Substitutions in a minibinder against a Leptospira Aha1-like protein

The starting design was a 67-residue, three-helix minibinder against the Activator of Hsp90 ATPase homologue 1/2-like C-terminal domain-containing protein from Leptospira. All structures and effects here were computed, and none was measured experimentally.

Target: MKERNAVSVRIAECELILTRIFDAPRELVFKVWTDPKHVVKWWGPNQFTNPVCEMDLRPGGKYRFVMRSPDGVDYPVTGSYLEIVENERIVFTDLVGEHPTEWIDVMKNSIGLDKSEEANSLDSIVTVTFEDYEEKKTKLTIRSRFESNMVRDGFKKTGMVEGWTQSLERFEDQLSNG

Starting design: DVEKEFAEIVAEAFEEQGVNLYQALTEYKKLARLFKENEDDEEAQEKIAKEVREVAEEYYEKYNKKQ

Binder helix 2 set L21, Y22 and L25 against a largely nonpolar target patch around Y75 and W103. Helix 1 lay along target K157, and helix 3 reached the target loop holding N46 and Q47. Each mutant was made from the best design so far, called the working design. Substitutions always refer to the binder.

Mutant 1. Together, L21A, Q23E and Y63Q were predicted to loosen binding greatly. L21 had packed against target W103, V106, M107 and T158, Q23 had hydrogen-bonded to target Q166, and Y63 had rested on target Q47 and P70. The mutant could not be placed reliably, leaving its contacts unknown. It was dropped.

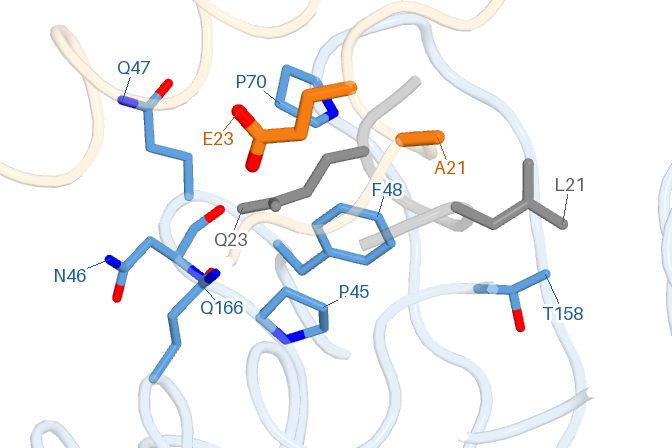
L21A and Q23E overlaid on the earlier pose near target P45, T158 and Q166, with old side chains gray, new ones orange and target residues blue. Here and below, any dashes link polar atoms that lie close in one sampled model; the text follows the consensus of the predictions, so the two can differ.

Mutant 2. The pair A32Y and Y63F outperformed the working design in the prediction. F63, on helix 3, kept the backbone hydrogen bond to target N46 and the packing on Q47 and P70, so the hydroxyl appeared dispensable. Position 32 made no lasting target contact either way, and these contacts did not explain the gain. Both were carried forward.

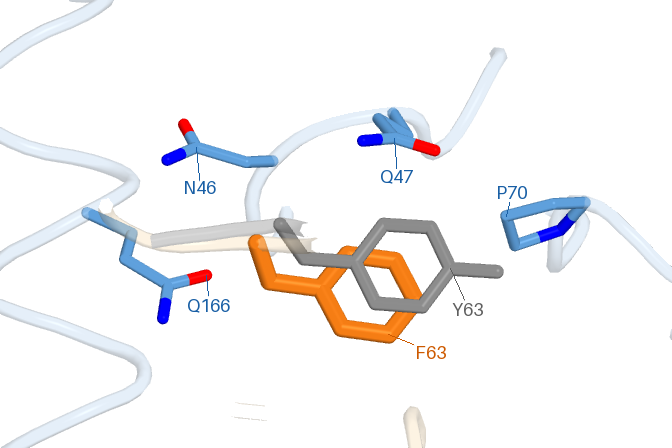
Y63F beside target N46, Q47 and P70.

Mutant 3. With F14L and L21G, the working design was expected to remain the better binder. L14, on helix 1, gained packing on target T158. G21 kept the backbone hydrogen bond to T158 but lost all of leucine's packing, which probably left a nonpolar hollow unfilled. Neither was kept.

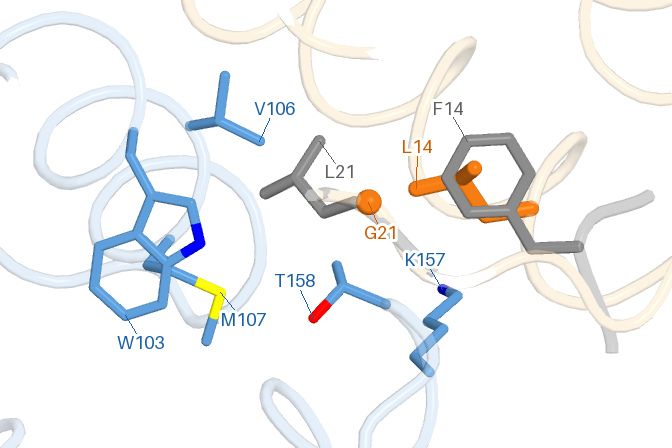
F14L and L21G near target W103, V106, M107 and T158.

Mutant 4. E8D, E15Q and N64V amounted to a predicted improvement. On helix 1, Q15 traded a salt bridge with target K156 for a hydrogen bond to its backbone, while D8 grazed target K157, where E8 had by then held no stable contact. V64 gave up a hydrogen bond to target Q166. No single cause stood out, and all three entered the working design.

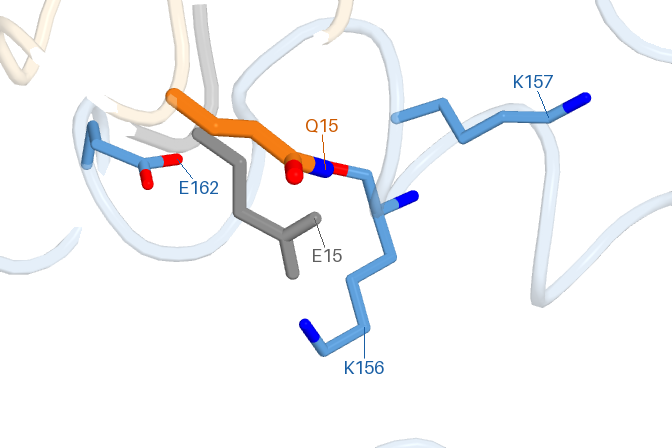
E15Q near target K156, K157 and E162.

Mutant 5. The binding call for A11W with V19N was a large predicted loss. W11 extended alanine's packing from target K157 to T158, and N19, like valine, only brushed the target. Binder N20 lost its hydrogen bond to target G159, suggesting that the loop before helix 2 had shifted. The pair was discarded.

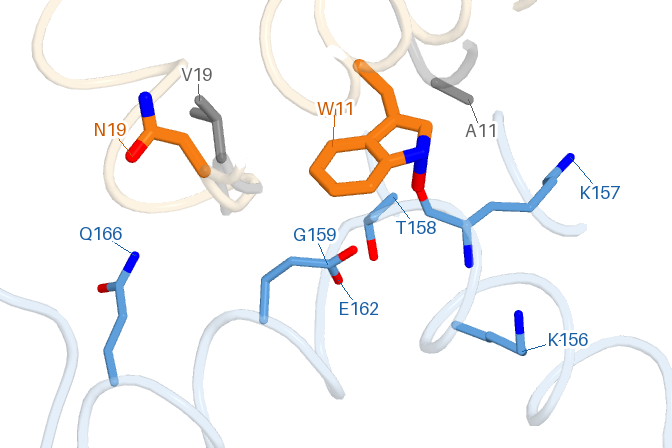
A11W and V19N near target K157, T158, G159 and E162.

Mutant 6. The A7F and N20T mutant seemed, as modelled, to bind more strongly than the working design. A7 had hardly reached the target, whereas F7 spread from helix 1 across target V106, S110, K157 and T158. T20 exchanged contacts with target G159 and G163 for packing on E162. Surface buried by the ring was a plausible cause, though not tested alone. Both were adopted.

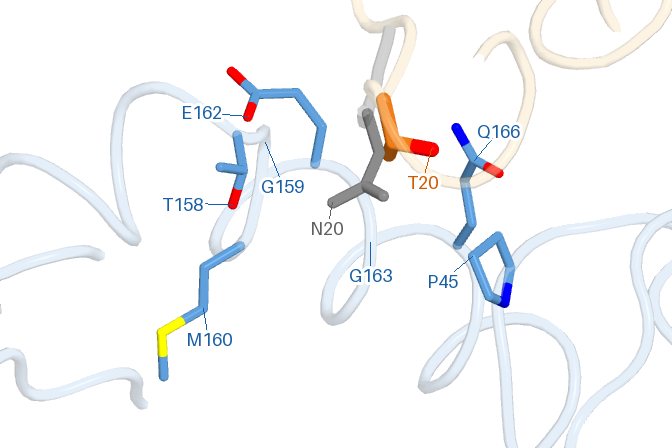
N20T near target G159, E162 and G163.

Mutant 7. Introducing Y22V, L25V and K62T weakened predicted binding. V22 still touched target F48 and Y75 but no longer reached M67, H99 or W103. V25 kept target Y75 and lost P100, E102 and W103. T62 preserved the backbone hydrogen bond to target Q47, so the shortened helix 2 side chains were the likelier cause. The working design stood.

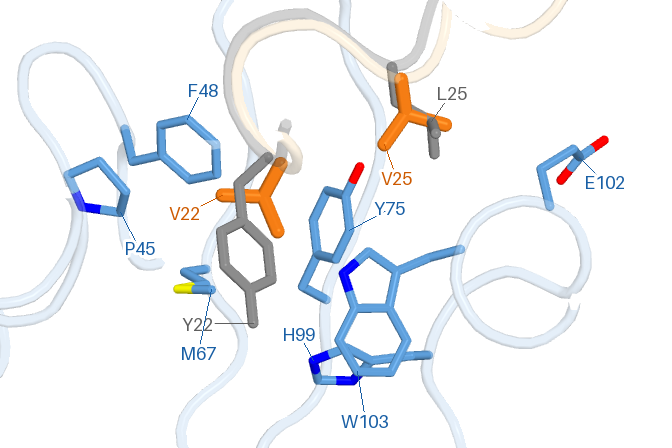
Y22V and L25V among target F48, M67, Y75, H99 and W103.

Mutant 8. The set E3Q, Y22E and K29D fell far short of the working design in the prediction. Q3 and D29 lost salt bridges to target K115 and E102, respectively. E22 hydrogen-bonded to target W103 but lost M67 and H99, and put a carboxylate among aromatic rings, where shedding water was probably costly. None was retained.

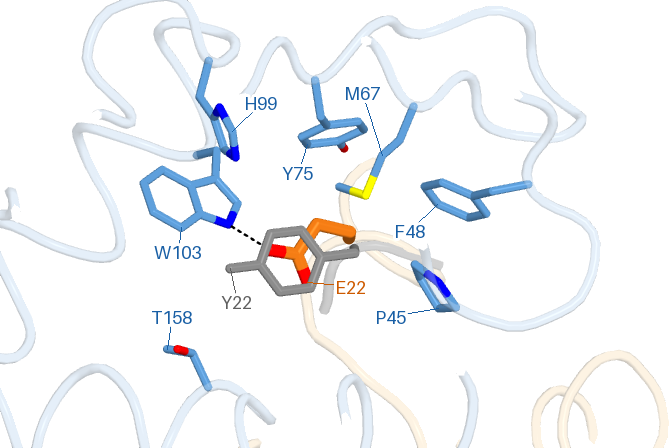
Y22E among target F48, M67, Y75, H99 and W103.

Mutant 9. Against V64F, the working design was computed to be the stronger binder. F64, on helix 3, packed on target Q166, which valine had only skimmed, but binder F7 lost contact with target T158. Extra bulk at this edge may have nudged the whole binder. V64 stayed.

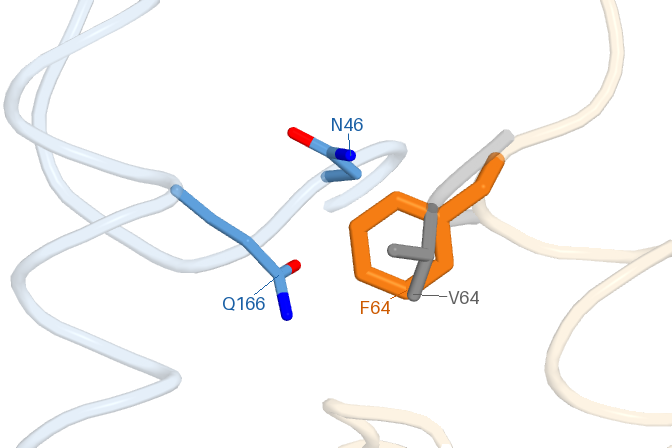
V64F near target N46 and Q166.

Mutant 10. V19Y was a major predicted setback. Like valine, the loop tyrosine scarcely met the target. However, binder F7 lost target K157 and T158, and Q15 lost its bond to target K156. Valine may have been supporting the loop and helix 1, which would also fit V19N. It was left in place.

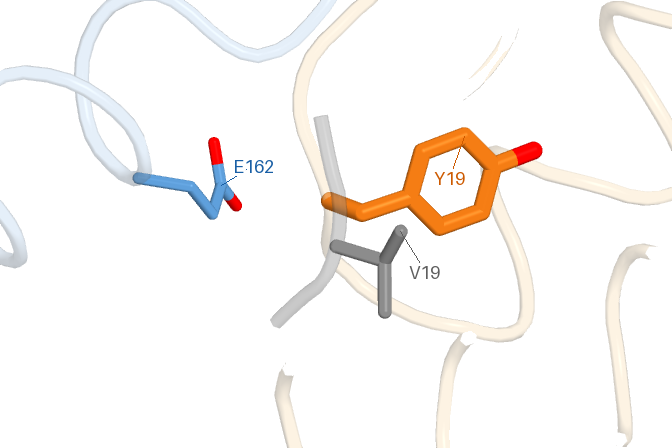
V19Y beside target E162.

Mutant 11. For Q15R, F63L and K66W, the predicted result was a loss. R15 moved its hydrogen bond from the backbone of target K156 to that of K157, and packed on K157 and E162. The previously idle position 66 gained target P70, but L63 kept only P70, losing N46 and Q47. The added contacts apparently did not compensate, and the set was dropped.

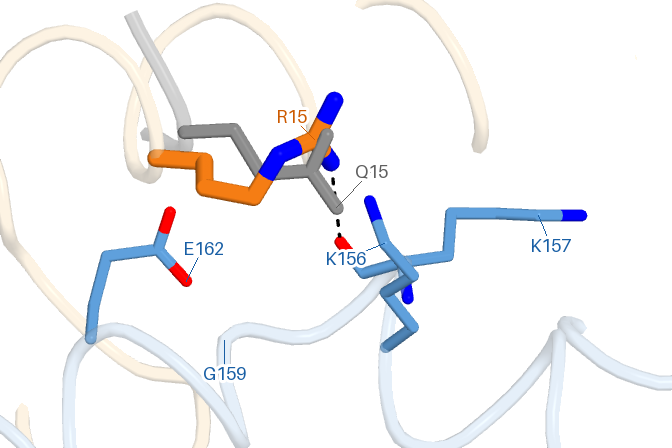
Q15R near target K156, K157 and E162.

Mutant 12. The Q15K and K66E mutant appeared in the model to bind less strongly than the working design. K15 replaced the hydrogen bond to target K156 with a positive charge close to that lysine, probably a repulsive pairing. Position 66, in the tail, had no stable contact before or after. Neither was kept.

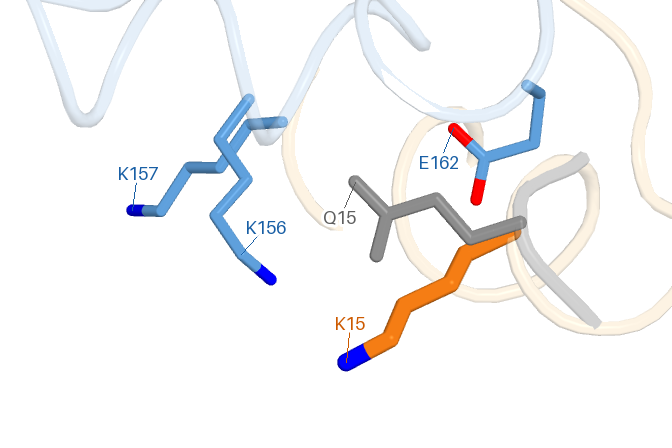
Q15K near target K156, K157 and E162.

Mutant 13. L25H with F63L was predicted to loosen binding sharply. H25 formed hydrogen bonds to target Y75 and the W103 backbone but lost packing on Y75 and P100, and the salt bridge from binder K29 to target E102 disappeared. L63 only grazed the target's N46 loop. A polar ring may have suited leucine's site poorly, though either substitution could have contributed. Both were rejected.

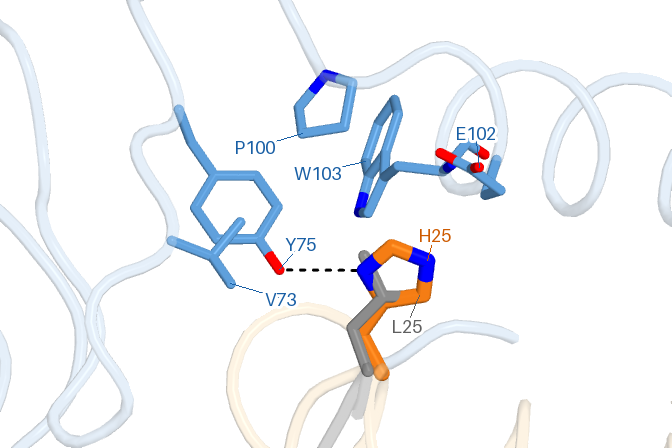
L25H among target Y75, P100, E102 and W103.

Mutant 14. L25F surpassed the working design in predicted binding. F25 kept target E102 and W103, gave up Y75 and P100, and reached V106. A large nonpolar ring apparently covered this part of the target helix better than leucine, consistent with the poorer valine and histidine mutants. It was carried forward.

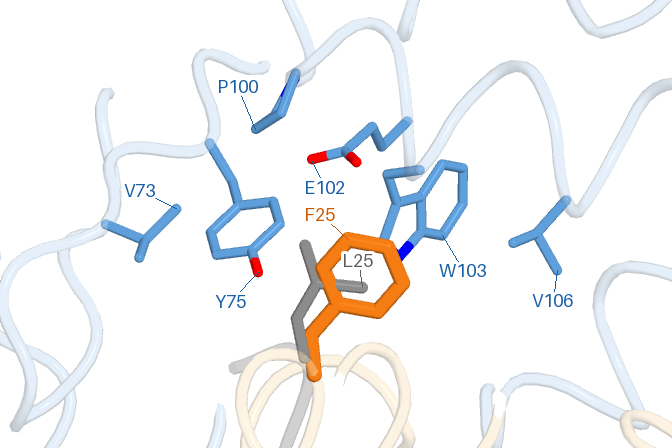
L25F among target Y75, E102, W103 and V106.

Mutant 15. With E3L and A11G, the working design was expected to stay far ahead. L3 and G11 retained only glancing contact with target N109 and K157, respectively, where their predecessors had packed. Binder D1 and K4 also lost contacts. Glycine may have destabilized helix 1 as well. The pair was discarded.

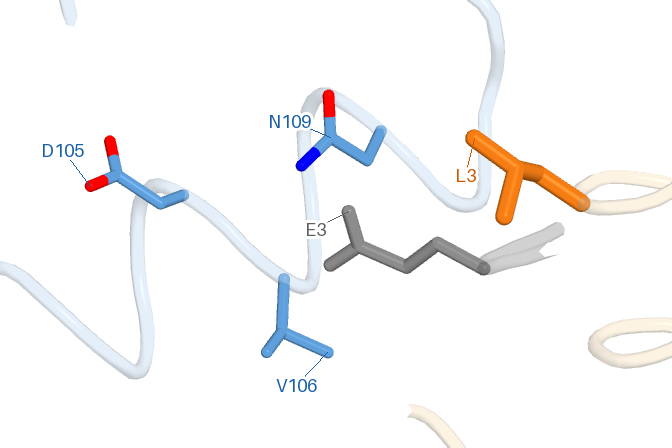
E3L near target D105, V106 and N109.

Mutant 16. E3D with Y22N proved a severe setback in the prediction. D3 kept its packing on target N109 and added a hydrogen bond. N22 hydrogen-bonded to target W103 but lost packing on M67, H99 and W103, along with tyrosine's bond to H99. The underfilled pocket was the likelier cause. Neither was adopted.

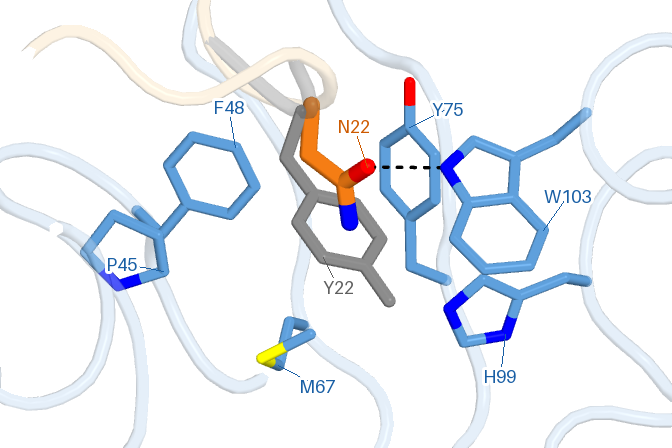
Y22N among target F48, M67, Y75, H99 and W103.

Mutant 17. The computed call for Y28D and V64I was a large loss. Y28, on helix 2, had packed on target V106, and V64 had lain at the fringe by target Q166. No dependable pose emerged, so blame could not be assigned, although aspartate is a poor partner for valine. Both were dropped.

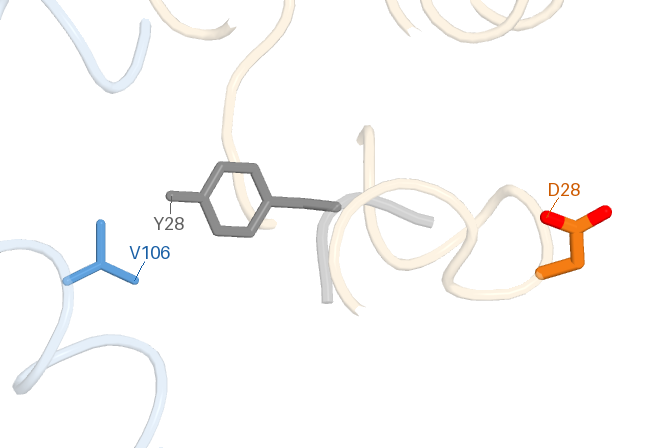
Y28D overlaid on the earlier pose beside target V106.

The best design overall was mutant 14, carrying A7F, E8D, E15Q, N20T, L25F, A32Y, Y63F and N64V. It was predicted to bind far better than the start, with a confidently modelled interface.

Final design: DVEKEFFDIVAEAFQEQGVTLYQAFTEYKKLYRLFKENEDDEEAQEKIAKEVREVAEEYYEKFVKKQ

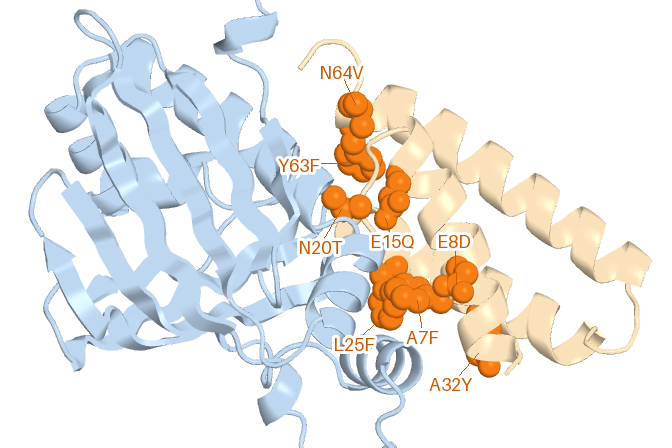
The final complex, with the target pale blue, the binder pale orange and side chains differing from the start as orange spheres.

The predictions favored large, mostly nonpolar side chains on binder helix 2: L21 against target W103 and T158, Y22 in the pocket of F48, M67, Y75, H99 and W103, F25 over E102, W103 and V106, and Y28 on V106. They also favored F7 across target V106, S110, K157 and T158, a small A11 by K157, and an aromatic residue at 63 on Q47 and P70. Around this core lay polar links from binder D8 to target K157, Q15 to K156, Q23 to N46 and Q166, and K29 to E102.

The predictions disfavored smaller or more polar replacements in the helix 2 core, positive charge at 15, glycine or tryptophan at 11, and aromatic bulk at 19 or 64. Only L25F, V19Y and V64F were tested alone, so the other preferences were inferred from combined substitutions.